Student: What surface does this minibinder cover on its target, a PilZ domain-containing protein from Sphingomonas?

The target is: MSRAPRVDVEFLVMLIAADGHETQVVIRDLSASGFRIEHSDDLQAGDLVTLRLDKGRTVHARIQWSLGNEAGGQFLDRDLLASPTVGAT

The starting binder is: PNPEVKILVRNMRKLYRRFRRFLRRRAAAAGDEEEEEQIERAERLLEDVLAFFEDLLEQMAEQGASPEKIQKLVKFYRRMMRRIMRILGLP

Predicted complex (target, then binder):
């Protein structure tokens, strides 16, 4: 199991786009850093989205690719973890 | 709820508390407010990751997922937690 492991799943989640538009999608695949979803359309590489579970729990992500009714993305994109200003000493 | 899942969740929380302790020590030694804000953001991200994966783990168990799939999810959680710490330059 030396490849980045993946798990097949079927999770219905709400995808929230940067403009606030909400779309229900299905997560089909999870890994340590990313996911693959089935969706209707209008996702593009680079989009910042929020995934919300039924109980209101959320995680932030960036879409990496979108082809047809599928898209892949990365959890906790580097931009979301870094301070907008790094004037740290 | 599966008793083995409860043990896994307890261990996930233990890892979160360990990383939170490192972050709080770093914040106590912080030289400015910007560094404190970055550390506080990281603590919230750790908490969000914990909550998200606890929910997924519980849902996966309710769906009858194999022990192998459950263990893979816990491994993904650990890797994400470590990634947050590494971005901040922490062990």
């Amino acid at each position: 199991m030396s490849r980045a492991p993946r798990v097949d799943v079927e999770f219905l989640v709400m995808l929230i786009a940067a403009d606030g538009h909400e779309t229900q999608v299905v997560i089909r695949d999870l890994s340590a850093s990313g996911f693959r979803i089935e969706h209707s359309d209008d996702l593009q590489a680079g989009d910042l989205v929020t995934l919300r579970l039924d109980k209101g729990r959320t995680v932030h992500a960036r879409i990496q690719w979108s082809l047809g009714n599928e898209a892949g993305g990365q959890f906790l994109d580097r931009d979301l973890l870094a301070s907008p200003t790094v004037g740290a000493t | 709820p599966n008793p083995e899942v409860k043990i896994l969740v307890r261990n996930m929380r233990k890892l979160y508390r360990r990383f939170r302790r490192f972050l709080r020590r770093r914040a106590a030694a912080a030289g400015d407010e910007e560094e404190e804000e970055q550390i506080e953001r990281a603590e919230r991200l750790l908490e969000d990751v914990l909550a998200f994966f606890e929910d997924l783990l519980e849902q996966m168990a309710e769906q009858g997922a194999s022990p192998e799939k459950i263990q893979k999810l816990v491994k993904f959680y650990r890797r994400m937690m470590r990634r947050i710490m590494r971005i901040l330059g922490l062990p």

Tutor: A largely hydrophobic one. Binder helix 2 lies across target Phe11, Leu53, Arg57 and Val59, while helix 3 covers target Pro5 to Val7, Leu30 to Ala32 and Phe75. Both reach target Leu76 and Leu81. All the structures and binding outcomes here are predicted, not measured.

Student: Should I expect the binder mutations p.Glu35Asp and p.Leu56Phe to leave binding intact, or change it?

Tutor: Change it for the worse, the prediction says. Glu35 has no steady target contact, but Leu56 rests against target Phe11 and Leu53. A rigid ring may fit poorly there, though this design has no reliable bound structure to check. The starting binder remains our baseline.

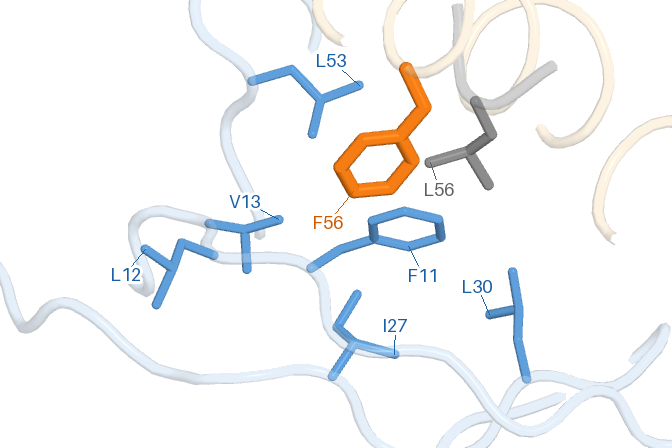
Binder p.Leu56Phe is shown near target Phe11, Leu30 and Leu53, with the old side chain gray, the new one orange and target residues blue. The close-ups each come from a single predicted structure, whose polar contacts are dashed; the text follows the consensus of the predictions, so the two can differ.

Student: Explain briefly how p.Glu40Arg with p.Arg83Asn changes binding.

Tutor: The pair erodes predicted binding, so the baseline stays. Glu40 has no lasting contact, and Arg83 only grazes target Ser33, Gln74 and Phe75. The new design cannot be placed with confidence, and those faint contacts don't explain why.

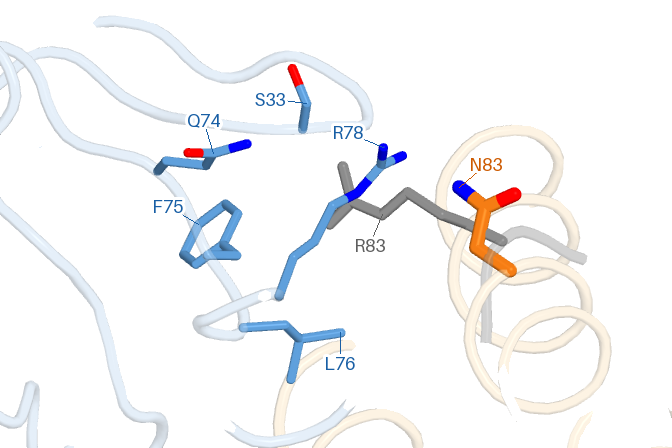
Binder p.Arg83Asn is shown near target Ser33, Gln74 and Phe75.

Student: After p.Phe52Ala and p.Met80Phe, how well does it bind?

Tutor: Probably less well, so neither is kept. Phe52 lies against target Leu53 and Val59, and Met80 against target Phe75 and Leu76. No convincing complex is predicted afterward. Alanine may leave a hollow, or the new ring may crowd its neighbors.

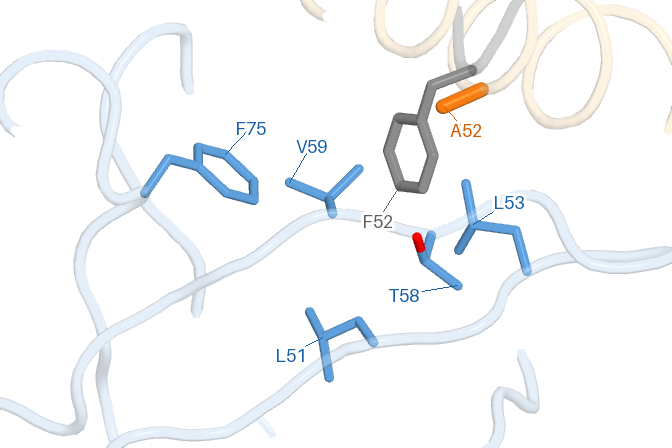
Binder p.Phe52Ala is shown beside target Leu51, Leu53 and Val59.

Student: Should I expect p.Phe76Ile to change binding?

Tutor: Yes, it is predicted to improve greatly, and this design becomes the baseline. In helix 3, Phe76 meets target Pro5 to Val7 and Leu30 to Ala32, and isoleucine keeps all but Leu30. Elsewhere, binder Phe53 picks up target Leu30, binder Leu45 reaches target Asp77, and binder Arg41 hydrogen-bonds to the backbone of target Leu80. The smaller hydrophobic side chain may let both helices settle better.

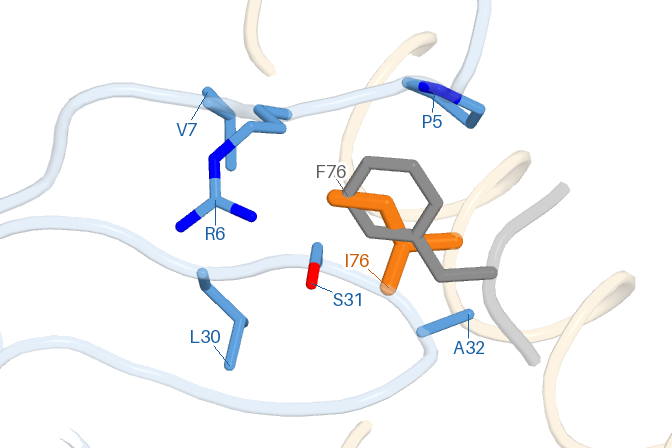
Binder p.Phe76Ile is shown among target Pro5 to Val7 and Leu30 to Ala32.

Student: How do p.Phe52Met and p.Leu56Trp change binding?

Tutor: They weaken it in the model and are dropped. Met52 still touches target Leu53 and Val59, while Trp56 keeps target Phe11 and Leu53 and adds Ile27 and Leu30. Binder Asp48 gains a salt bridge to target Arg57, but binder Glu58 loses one to target Lys55, and binder Arg41 loses its backbone bond. The bulky indole may gain local contact by shifting the rest of the helix.

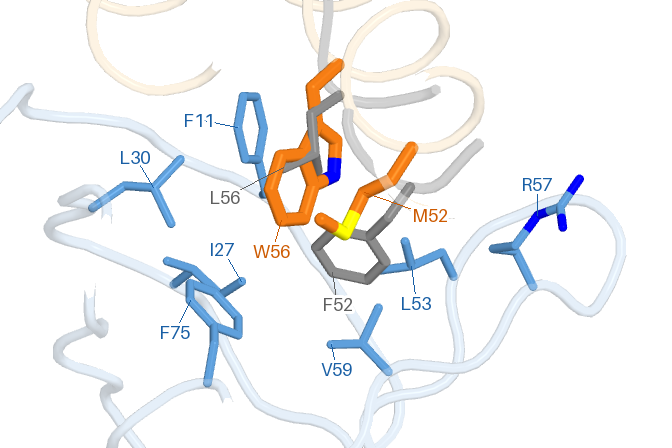
Binder p.Leu56Trp and p.Phe52Met are shown against target Phe11, Ile27, Leu30, Leu53 and Val59.

Student: After p.Leu56Gln and p.Arg79His, how well does it bind?

Tutor: Far less well, by prediction, so the baseline holds. There, Leu56 contacts target Phe11 and Leu53, and Arg79 lies along target Ala4, Pro5 and Ala32. The variant finds no dependable placement. Burying a polar amide on a greasy patch is a plausible cost, though histidine may contribute.

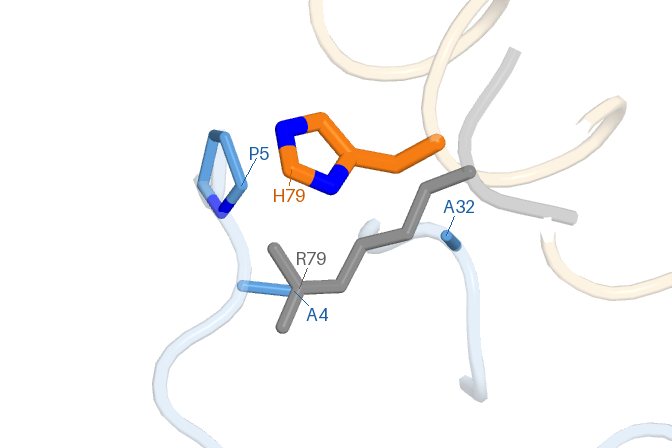
Binder p.Arg79His is shown beside target Ala4, Pro5 and Ala32.

Student: Would p.Leu56Gln with p.Glu58Ser leave binding intact, or change it?

Tutor: Expect a large change for the worse, so neither carries forward. The pair removes both the leucine against target Phe11 and Leu53 and the charge that pairs with target Lys55, and no trustworthy complex emerges. Glutamine at 56 is common to this design and the previous one, which casts suspicion on it without isolating it.

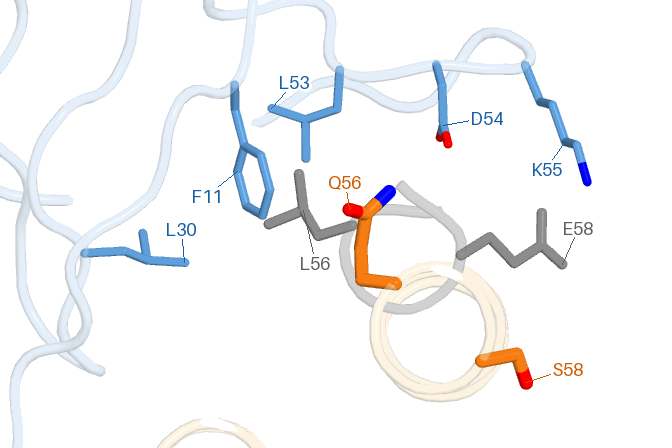
Binder p.Leu56Gln and p.Glu58Ser are shown near target Phe11, Leu53 and Lys55.

Student: What does p.Arg41Val do?

Tutor: It leaves predicted binding about as it is, and the baseline keeps arginine. In helix 2, Arg41 bonds to the backbone of target Leu80 and touches target Ser83. Valine instead nestles against target Leu80, Leu81 and Pro84, so nonpolar contact may compensate for the hydrogen bond.

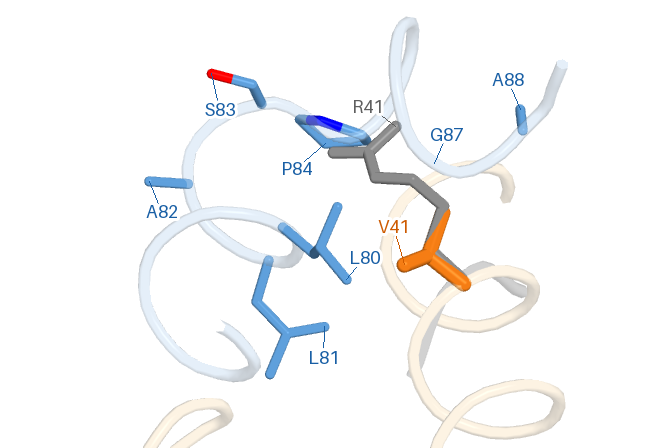
Binder p.Arg41Val is shown beside target Leu80, Leu81, Ser83 and Pro84.

Student: And how well does it bind after p.Arg41Trp?

Tutor: Less well than the baseline, the model suggests, so it is set aside. Tryptophan trades arginine's backbone bond for contact with target Leu80 and Leu81. Binder Leu45, Met80 and Ile84 now touch target Leu76, but binder Arg83 loses its bond to the backbone of target Ala32 and its salt bridge to target Asp77. Since valine is tolerated, the large indole is a likelier cause than the missing arginine.

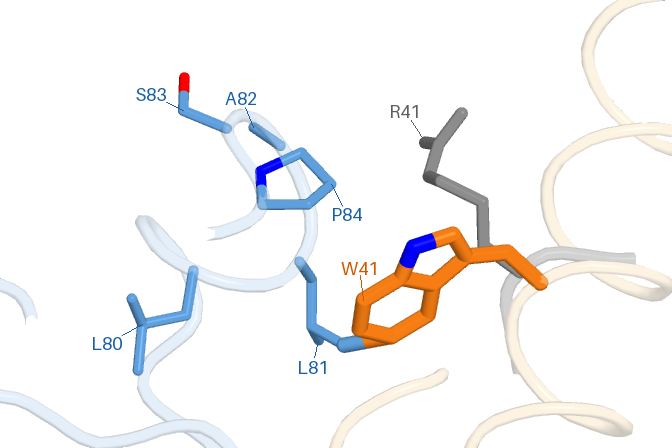
Binder p.Arg41Trp is shown beside target Leu80, Leu81 and Ser83.

Student: Should I expect p.Glu47Lys and p.Ile87Val to alter binding?

Tutor: Yes, for the better in the prediction, and both join the baseline. Neither side chain at 47 steadily touches the target. In helix 3, Val87 keeps isoleucine's contacts with target Arg78 and Leu81 but leaves Asp77. Binder Arg83 gains backbone bonds to target Phe75 and Leu76, while binder Leu45 loses some packing. Trimming position 87 may make room, but the charge reversal at 47 could also matter.

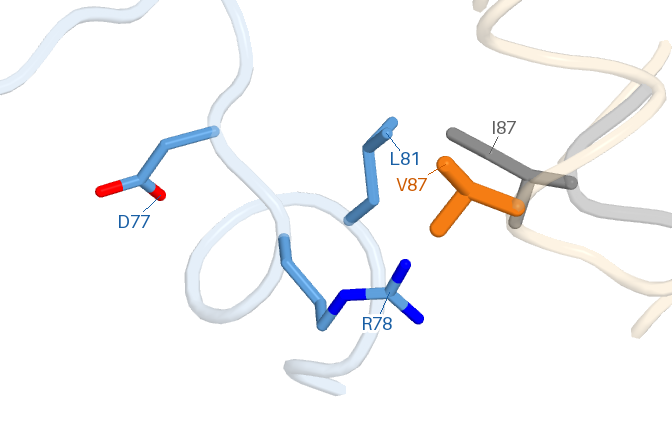
Binder p.Ile87Val is shown near target Asp77, Arg78 and Leu81.

Student: Explain how p.Leu88Arg changes binding.

Tutor: It sharply erodes computed binding, so leucine stays. Leu88 sits against target Leu81, whereas arginine only brushes target Leu80. Binder Arg83 also loses its backbone bonds to target Phe75 and Leu76. This end of helix 3 seems to need a hydrophobic anchor that a charged side chain cannot supply.

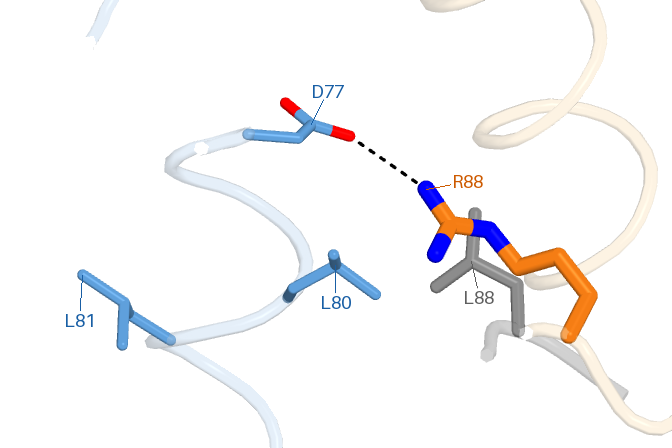
Binder p.Leu88Arg is shown near target Asp77, Leu80 and Leu81.

Student: After p.Asp55Glu and p.Leu56Pro, how well does it bind?

Tutor: It is expected to bind far less well, and both are discarded. Binder Asp55 leans on target Leu53 and Lys55, while the longer glutamate brings its negative charge close to target Asp54. Pro56 still touches target Phe11 and Leu53, but proline lacks the backbone hydrogen a helix relies on. Binder Glu58 also loses its salt bridge. Repulsion, helix distortion or both could be responsible.

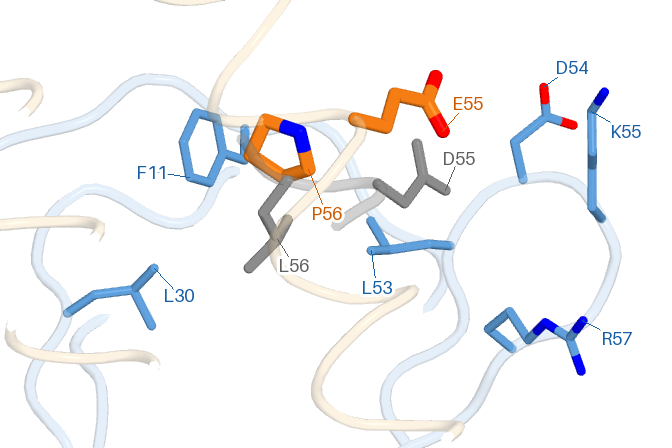
Binder p.Asp55Glu and p.Leu56Pro are shown beside target Phe11, Leu53, Asp54 and Lys55.

Student: Do p.Arg44Lys and p.Leu56Glu leave binding intact, or change it?

Tutor: They make predicted binding much worse, leaving the baseline unchanged. Arg44 hydrogen-bonds to the backbone of target Gly87, and Leu56 covers target Phe11 and Leu53. The variant's position is too uncertain to read contacts from, but burying a carboxylate on that nonpolar patch is probably costly.

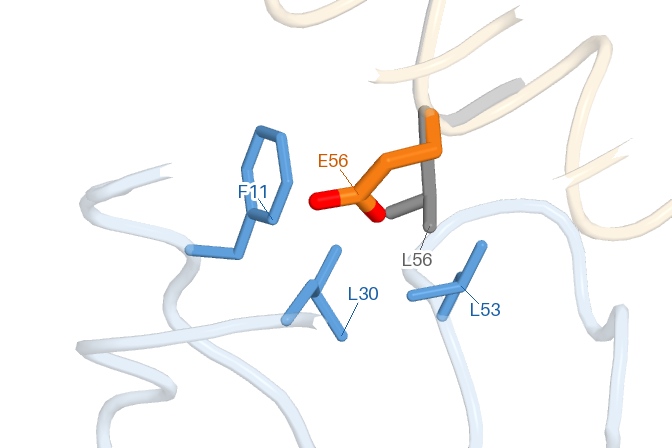
Binder p.Leu56Glu, laid onto the earlier design's pose, is shown near target Phe11, Leu30 and Leu53.

Student: Briefly, how do p.Arg44Gln and p.Phe52His affect binding?

Tutor: They greatly weaken it in the model, so neither is retained. In the baseline, Phe52 spans target Leu51, Leu53, Arg57, Thr58 and Val59. Histidine may be too polar for that surface, and glutamine may not reach target Gly87 as Arg44 does. With no clear bound arrangement, both ideas remain guesses.

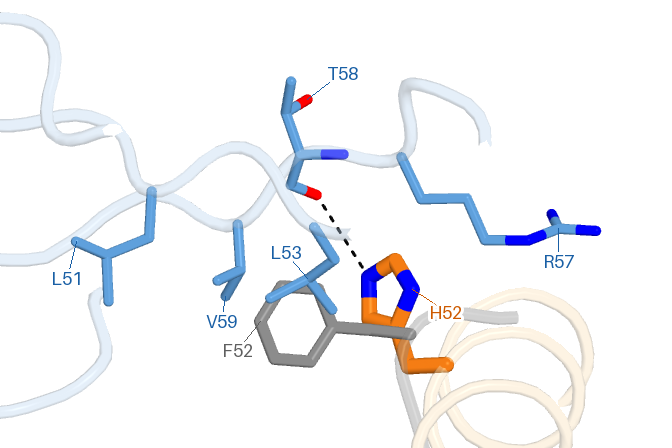
Binder p.Phe52His is shown among target Leu51, Leu53, Arg57, Thr58 and Val59.

Student: After p.Arg41Tyr, how well does it bind?

Tutor: About as well as before, by prediction, so the baseline stands. Here Arg41 only skims the target loop around Ala82 to Val86. Tyrosine bonds to the backbones of target Leu80 and Ser83 and rests on Pro84, while binder Asp55 loses contact with target Lys55. New hydrogen bonds evidently need not bring a net gain.

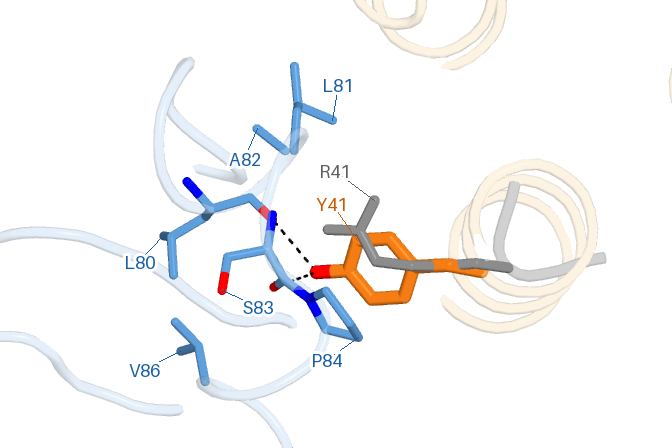
Binder p.Arg41Tyr is shown beside target Leu80, Ser83 and Pro84.

Student: Should I expect p.Leu45Ile and p.Lys72Arg to change binding?

Tutor: Yes, predicted binding improves, making this the baseline. In helix 2, Ile45 keeps leucine's contacts with target Val86 and Gly87 and adds Leu81. Position 72 only grazes target Pro5 to Val7 with either side chain. Binder Arg41 and Arg44 gain contact with target Gly87 and Thr89 respectively, though binder Ile84 leaves target Leu76. A closer fit to the target's tail may explain it, but neither mutation is tested alone.

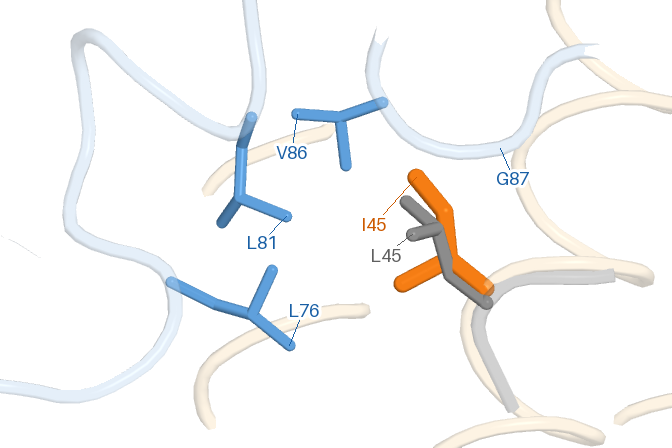
Binder p.Leu45Ile is shown near target Leu81, Val86 and Gly87.

Student: Which design comes out best overall?

Tutor: That one, which carries p.Leu45Ile, p.Glu47Lys, p.Lys72Arg, p.Phe76Ile and p.Ile87Val. It is predicted to bind far better than the start, with a confidently modelled interface.

Its sequence is: PNPEVKILVRNMRKLYRRFRRFLRRRAAAAGDEEEEEQIERAERILKDVLAFFEDLLEQMAEQGASPEKIQRLVKIYRRMMRRIMRVLGLP

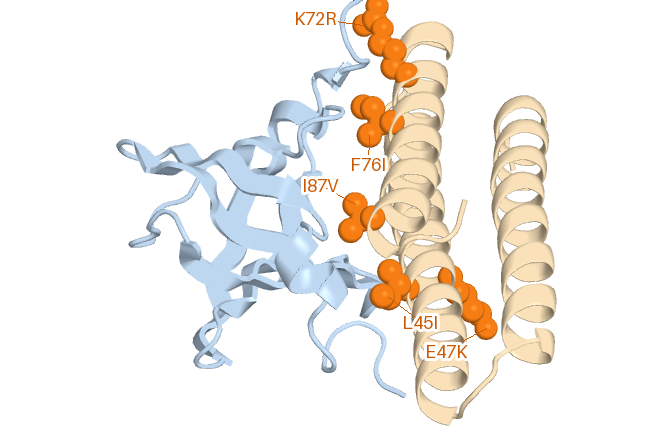
The whole final complex is shown with the target pale blue, the binder pale orange and side chains that differ from the start as orange spheres.

Student: So what does this target want from a binder?

Tutor: The predictions favor well-fitted hydrophobic side chains over sheer bulk. On binder helix 2, that means Phe52 against target Leu53 and Val59, Leu56 against target Phe11 and Leu53, and an aliphatic residue at 45. On helix 3, they favor isoleucine over phenylalanine at 76, and Leu88 with Val87 against target Leu81.

Around that core, the favored design has binder Arg44 and Arg83 bonding to the target backbone, and binder Glu58 pairing with target Lys55. Binder position 41 is more forgiving, accepting arginine, valine or tyrosine.

The predictions argue against tryptophan at binder position 41 and arginine at 88. They also discourage replacing Phe52, or putting an aromatic, polar, charged or proline residue at 56, although that evidence comes entirely from paired mutations.